The target is a DUF1858 domain-containing protein from Actinomycetes, or possibly one domain of it. Its site combines helical residues with neighboring loops and is rich in arginine. The binder is a nanobody. Every binding outcome here, like every structure, comes from computation rather than experiment.

Target sequence: MSADGPPWPPVRGSTTITELIRRHPDGSATRLLSAIGVGCVYCGGAPREPITLAARRHGRDPGAFLRVCQALDDGWPSDELIAAARAKKPKEG

Starting nanobody: QVQLVESGGGLVQAGGSLRLSCAASGFTSSIKLMYWYRQAPGKEREWVAAIDTEDDYTEYADSVKGRFTISRDNAKNTVYLQMNSLKPEDTAVYYCYVPKRGHYWGQGTQVTVSA

In silico complex, binder last:
């Protein structure tokens, strides 16, 4: 791999949906969001929020969201990572 | 009527501090997530900070991490943004936002940081 990467910082919990989309101008971030069942989060002018808050808003595991978004830098994420991001966290009570 | 009212904005010199408040009213159920956004002249609105009121999880944009602190009043539907070490680039209208079933925005409060 080239030692000189893009100017983007590593994907982290504070990375916003907008930053993720800009990071992947080929449209793969939008396709990933759809694949994990949150593609409509940016529809209709939805606010640009961090990926961890998007996970929380959808009742998902924020760590799973982070891992699948990080993996996108290296190509399309595995089915296992996508499935983990789609799985809803058990509700307490 | 659902209402979000921001307050606490003003003019401050660089290096100074301000504390913003967002009072939420008219919601028929509890508020889980409350966010702060800001919009500088000629720029798009950007997310700044968030709190999950269920476990007090907080998250911040990289540009404000370490300088801004979001908190809430456990007796009210009120969220605060403590802004320290302010810079001229923090100049913006600050909005609070609740992503509950809809998109609820406040009217905004102006923060101006002079050199």
């Amino acid at each position: 791999m080239s030692a000189d990467g893009p100017p983007w910082p590593p994907v982290r919990g504070s990375t916003t949906i907008t930053e993720l989309i800009r990071r992947h101008p080929d449209g793969s971030a939008t396709r990933l969001l759809s694949a994990i069942g949150v593609g409509c989060v940016y529809c209709g002018g939805a606010p640009r929020e961090p990926i961890t808050l998007a996970a929380r808003r959808h009742g998902r595991d924020p760590g799973a969201f982070l891992r699948v978004c990080q993996a996108l830098d290296d190509g399309w994420p595995s089915d296992e990572l996508i499935a983990a991001a789609r799985a809803k966290k058990p509700k307490e009570g | 009527q659902v209402q979000l009212v921001e307050s606490g904005g003003g003019l401050v010199q660089a290096g100074g501090s301000l504390r913003l408040s967002c009072a939420a009213s008219g919601f028929t159920s509890s508020i889980k997530l409350m966010y702060w956004y800001r919009q500088a002249p000629g720029k798009e609105r950007e997310w700044v900070a968030a709190i999950d009121t269920e476990d007090d999880y907080t998250e911040y944009a990289d540009s404000v991490k370490g300088r801004f602190t979001i908190s809430r009043d456990n007796a009210k539907n009120t969220v605060y943004l403590q802004m320290n070490s302010l810079k001229p680039e923090d100049t913006a209208v600050y909005y609070c936002y609740v992503p509950k079933r809809g998109h609820y925005w406040g009217q905004g409060t102006q923060v101006t940081v002079s050199a």

Numbering runs sequentially along each chain, without an antibody scheme. The target's helices contribute Arg22, Thr52, Leu53, Arg56 and Arg57, and its loops contribute Arg12, Gly13, Ser14, Thr16 and Pro47 through Pro50. The nanobody meets them with framework residues and all three CDR loops. Mutations are always in the nanobody, and each variant is built on and compared with the baseline, the best design so far.

The first variant combines Asp55 to Glu with Glu59 to Tyr, and it is predicted to bind far worse. In the baseline, these CDR2 residues meet different patches: Asp55 forms a salt bridge with the target's Arg56, while Glu59 lies against its Gly13, Ser14 and Leu53. The variant has no reliable pose. A longer acid or a bulky ring could each spoil the fit.

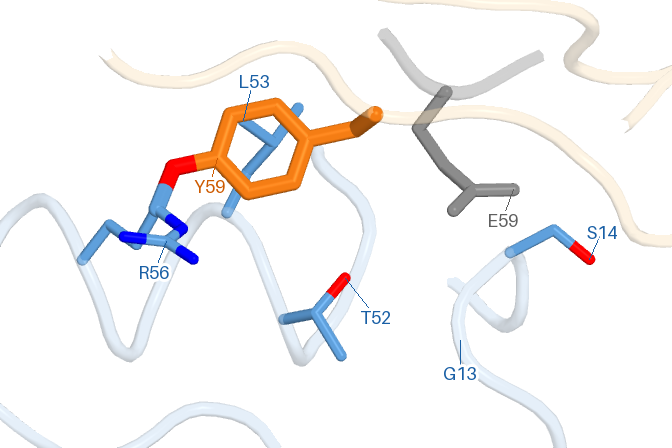
Glu59 to Tyr near Gly13, Ser14, Leu53 and Arg56, with the old side chain gray, the new one orange and target residues blue. In every panel, a dashed line is a polar contact in that particular model; only those that persist from model to model count as bonds in the text.

Asp52 to Asn, together with Tyr97 to Val, ranks far lower. Asp52 also pairs with the target's Arg56, and an amide cannot supply its charge. Valine removes a CDR3 ring that rests on the target's Pro47. The complex cannot be placed with confidence, and either mutation might be responsible.

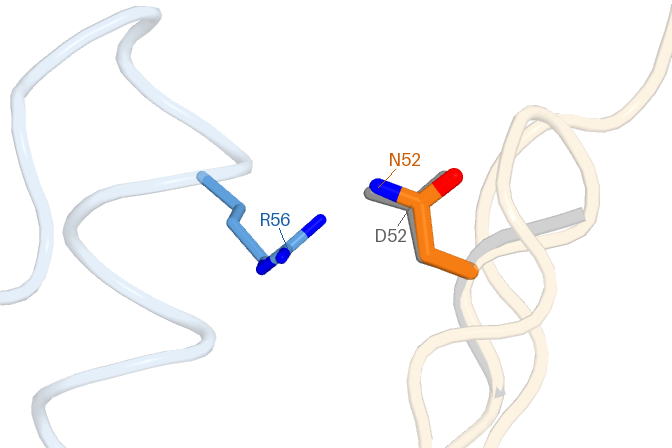
Asp52 to Asn beside the target's Arg56, with the variant overlaid on the earlier pose.

Tyr97 to Ile alone is predicted to be harmless, ranking about level with the baseline, which stays. Isoleucine gives up the contact with the target's Pro47 and finds no lasting replacement. The ring therefore seems dispensable, which shifts suspicion in the previous variant toward the loss of Asp52.

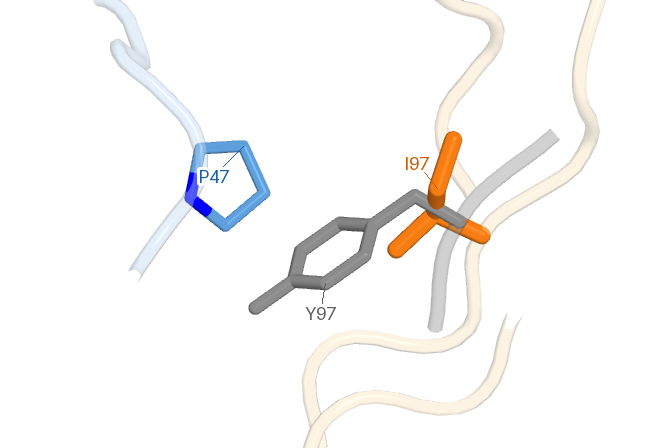
Tyr97 to Ile beside the target's Pro47.

Changing both Tyr57 and Glu59 to Ser is computed to be strongly unfavorable. Tyr57 lies against the target's Arg56, and Glu59 reaches across its Gly13, Ser14 and Leu53. Two short serines probably leave much of this surface uncovered, and no dependable pose emerges.

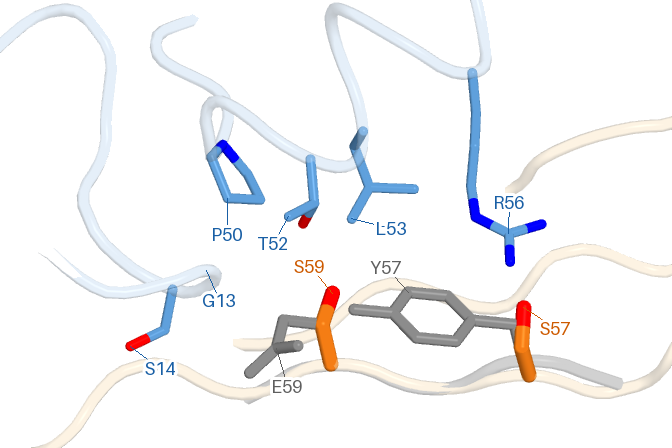
Tyr57 to Ser and Glu59 to Ser near the target's Gly13, Ser14, Leu53 and Arg56, overlaid on the earlier pose.

Tyr97 to Arg with Arg101 to Gly is predicted to bind better, and this variant becomes the baseline. Neither new residue holds a steady contact with the target, nor did Arg101. The nanobody's Tyr97, Tyr37 and Trp105 lose their packing on the target's Pro47. Meanwhile its Trp47 gains the target's Thr16, and its Tyr57 gains Thr52 and Leu53. A shift in seating may explain the gain, but neither mutation can be credited alone.

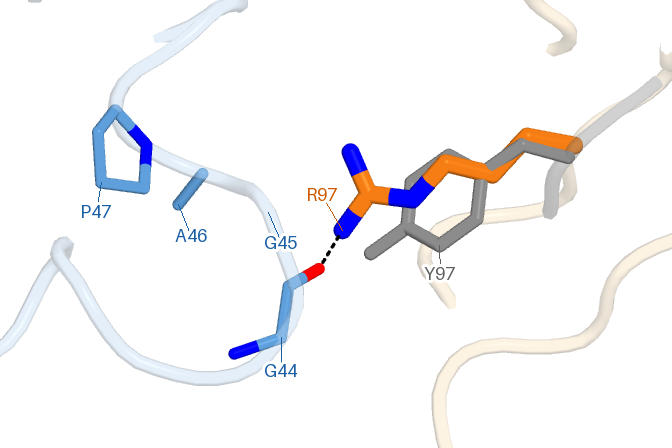
Tyr97 to Arg near the target's Gly44, Gly45, Ala46 and Pro47.

The variant carrying Glu54 to Lys and Pro99 to Val is inferior by the score. Glu54 has no regular partner, and lysine only grazes the target's Glu92. Valine rests on the target's Arg57, as proline does. Elsewhere, packing is lost between the nanobody's Lys32 and the target's Arg56, and between its Tyr35 and the target's Glu49. Added positive charge near an arginine-rich site, or a looser CDR3, could be the cause.

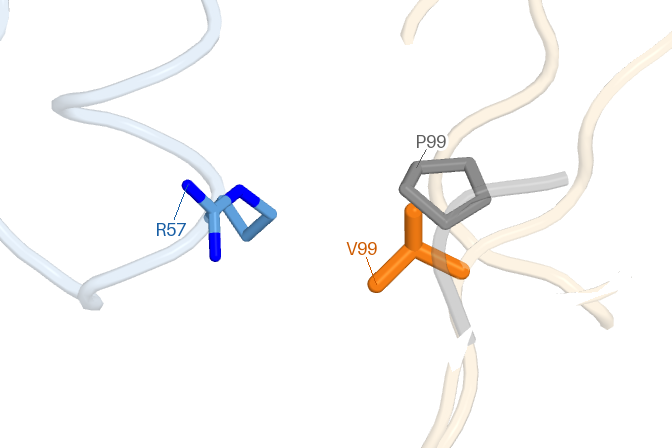
Pro99 to Val beside the target's Arg57.

His103 to Asp is predicted to be helpful and is carried into the baseline. Neither side chain at this CDR3 position steadily touches the target. The only new contact brings the nanobody's Arg97 near the target's Arg57, a pairing of like charges, so the contacts do not explain the improvement. Extra negative charge may simply suit a positive surface.

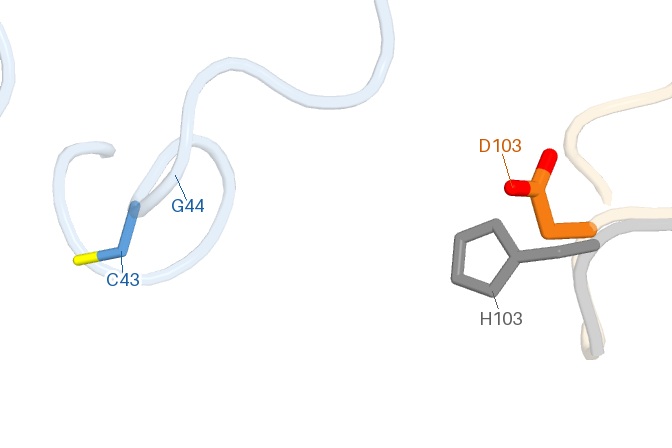
His103 to Asp near the target's Cys43 and Gly44.

Next come Leu33 to Phe and Tyr35 to Arg in CDR1, and the pair ranks much lower. In the baseline, Leu33 sits against the target's Leu53 and Arg57, while Tyr35 hydrogen bonds to its Glu49 and packs against Glu49 and Leu53. Arginine might in principle pair with that glutamate, but it lacks tyrosine's broad aromatic face. No trustworthy pose remains to show which mutation does the damage.

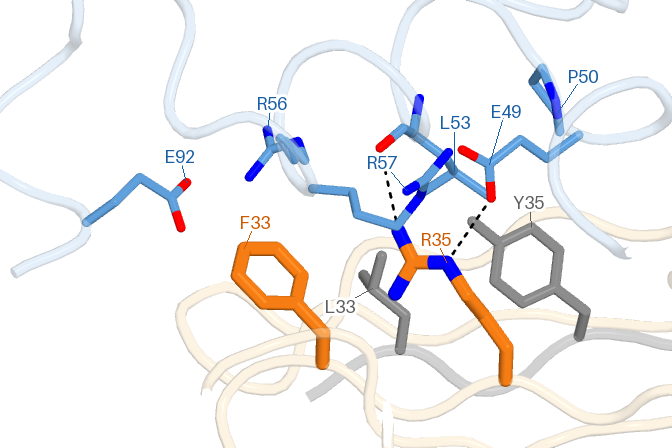
Leu33 to Phe and Tyr35 to Arg near the target's Glu49, Leu53, Arg56 and Arg57.

Tyr57 to Gly, on its own, is predicted to be very harmful. In this baseline the tyrosine hydrogen bonds to the target's Thr52 and covers Thr52, Leu53 and Arg56. Glycine removes all of that and makes the backbone more flexible, leaving the pose uncertain. This single mutation points to Tyr57 as an anchor.

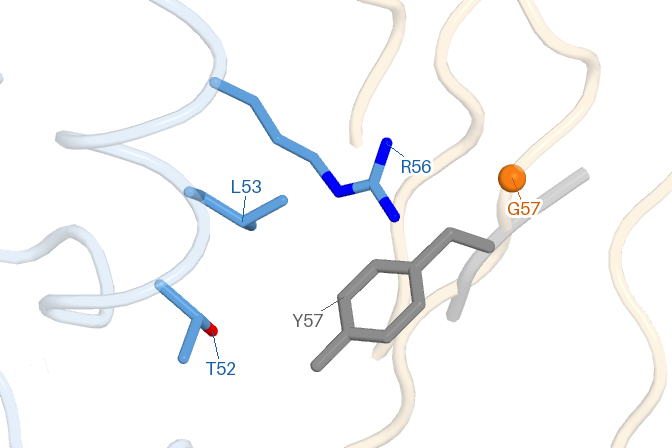
Tyr57 to Gly beside the target's Thr52, Leu53 and Arg56.

Pairing Tyr57 to Gly with Arg97 to Tyr also gives far worse predicted binding. Gly57 only brushes the target's Arg56. Arg97, which in this baseline rests on the target's Pro47 and lies near its Arg57, gives way to a tyrosine that scarcely reaches Ala46 and Arg57. The nanobody's Trp47 gains the target's Leu53, but its Tyr35 stops packing on Glu49 and its Glu44 loses a salt bridge to Arg22. Restoring the ring at 97 evidently cannot replace the one at 57.

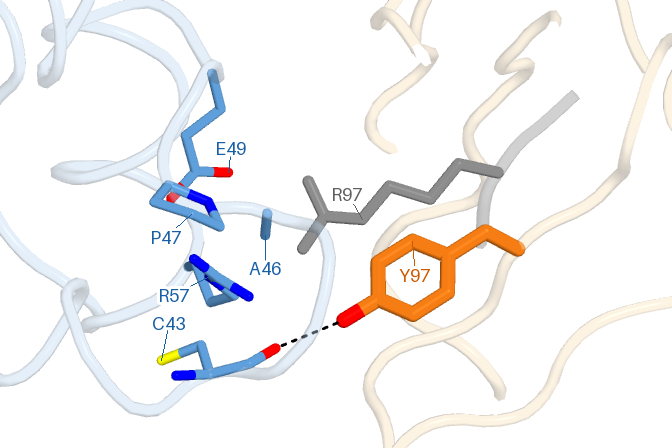
Arg97 to Tyr near the target's Ala46, Pro47, Glu49 and Arg57.

Lys32 to Arg is computed to be roughly neutral, so the baseline keeps its lysine. Both side chains put positive charge near the target's Arg56, although only lysine packs against it. That packing apparently counts for little.

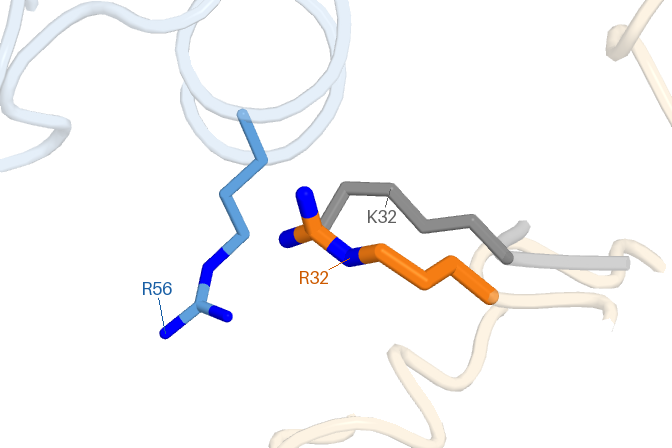
Lys32 to Arg beside the target's Arg56.

With Tyr35 to Arg and Tyr57 to Asp, the variant is far inferior by the score. It removes both tyrosines that cover the target's Leu53, along with their hydrogen bonds to its Glu49 and Thr52, and has no convincing pose. The new charges look complementary to the target's Glu49 and Arg56, but charge seems a poor substitute for aromatic packing here.

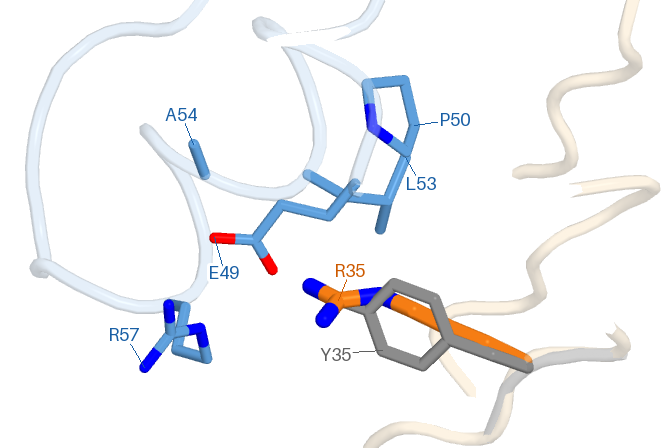
Tyr35 to Arg near the target's Glu49, Leu53 and Arg57, overlaid on the earlier pose.

Lys32 to Arg combined with Leu33 to Phe ranks higher, and both mutations join the baseline. Arg32 again sits near the target's Arg56 without packing on it. Phe33 keeps leucine's contacts with the target's Leu53 and Arg57 and also reaches Arg56, as suits a flat ring among arginine side chains. Since Arg32 alone changes little, phenylalanine is the likely source of the gain. This also implicates Arg35 in the earlier variant that contained Phe33.

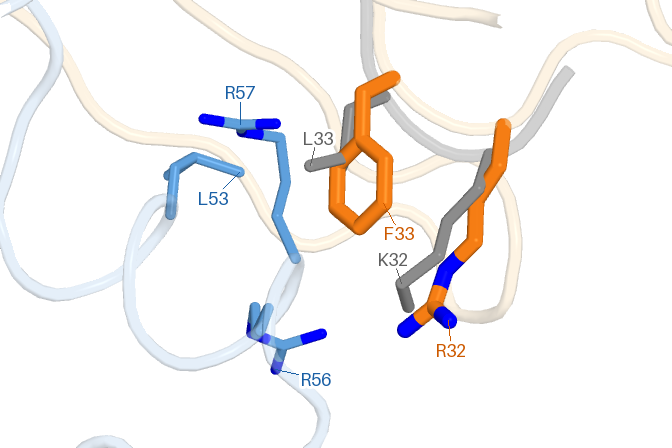
Lys32 to Arg and Leu33 to Phe beside the target's Leu53, Arg56 and Arg57.

Asp55 to Trp is predicted to bind worse. Tryptophan packs against the target's Glu92 and hydrogen bonds to it, but the salt bridge to Arg56 is gone. The new contact apparently does not repay the lost charge pair.

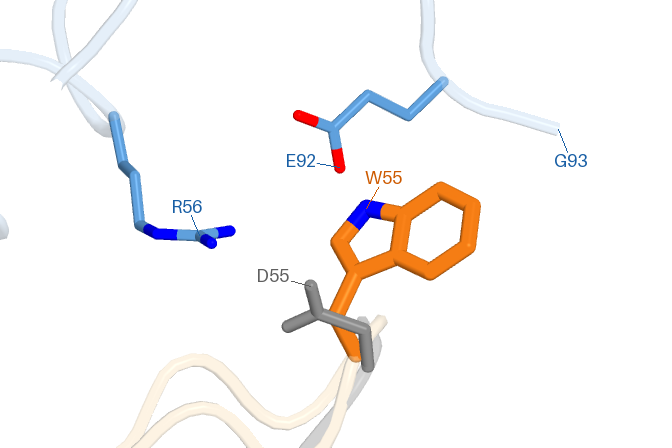
Asp55 to Trp near the target's Arg56, Glu92 and Gly93.

Asp52 to Glu with Glu59 to Asp is computed to be highly unfavorable. In the baseline, Asp52 packs and forms a salt bridge with the target's Arg56, while Glu59 hydrogen bonds to the backbone of its Ser14 and touches Gly13 and Leu53. Both charges survive, yet the pose becomes unreliable. Side-chain length probably matters at one or both positions.

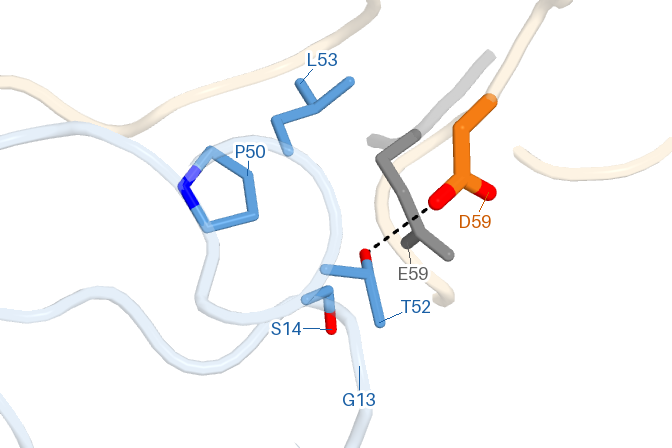
Glu59 to Asp near the target's Gly13, Ser14 and Leu53.

Phe33 to Gln together with Tyr57 to Glu ranks far lower. The baseline's rings both lie on the target's Leu53 and Arg56, with Phe33 extending to its Arg57 and Tyr57 to its Thr52. Flexible polar side chains probably cover this patch poorly, and no credible pose is found.

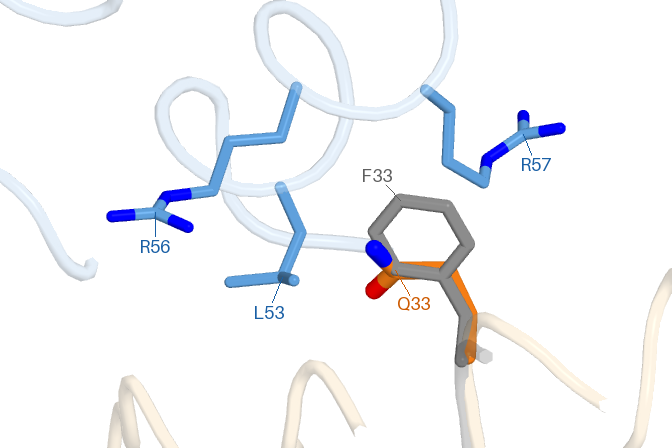
Phe33 to Gln near the target's Leu53, Arg56 and Arg57, overlaid on the earlier pose.

The best design overall carries Lys32 to Arg, Leu33 to Phe, Tyr97 to Arg, Arg101 to Gly and His103 to Asp. It is predicted to bind far better than the starting nanobody, with moderate confidence in the modelled interface.

Final nanobody: QVQLVESGGGLVQAGGSLRLSCAASGFTSSIRFMYWYRQAPGKEREWVAAIDTEDDYTEYADSVKGRFTISRDNAKNTVYLQMNSLKPEDTAVYYCRVPKGGDYWGQGTQVTVSA

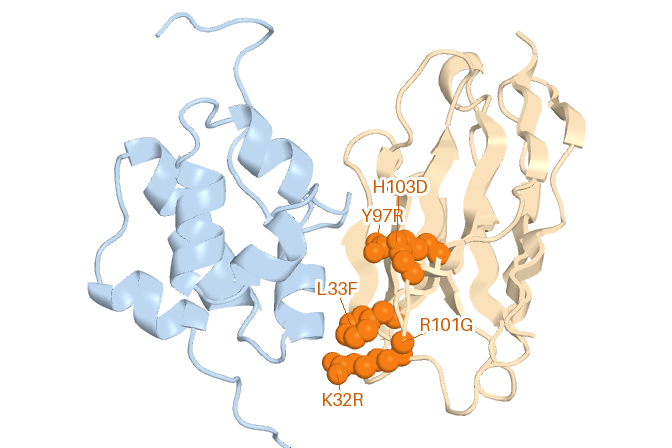
The final complex, with the target pale blue, the nanobody pale orange and side chains that differ from the start shown as orange spheres.

The predictions favor an aromatic cover over the target's Leu53 and its neighbors, supplied by the nanobody's Phe33, Tyr35 and Tyr57, with the clearest evidence for Tyr57. Around it they favor acids of the original lengths: Asp52 and Asp55 facing the target's Arg56, and Glu59 reaching its Ser14 backbone. Of these, only Asp55 is tested alone.

The framework contributes too, although it is never mutated. Its Tyr37 meets the target's Arg48, Trp47 covers Ser14, Thr16 and Pro50, Glu44 pairs with Arg22 and Arg48, and Asp62 pairs with Arg12. CDR3 appears more adaptable: position 97 needs no ring, and the predictions favor Asp103 and the combination of Arg97 with Gly101. They argue against replacing the central rings with small or charged side chains, and against removing or resizing the CDR2 acids that grip the target.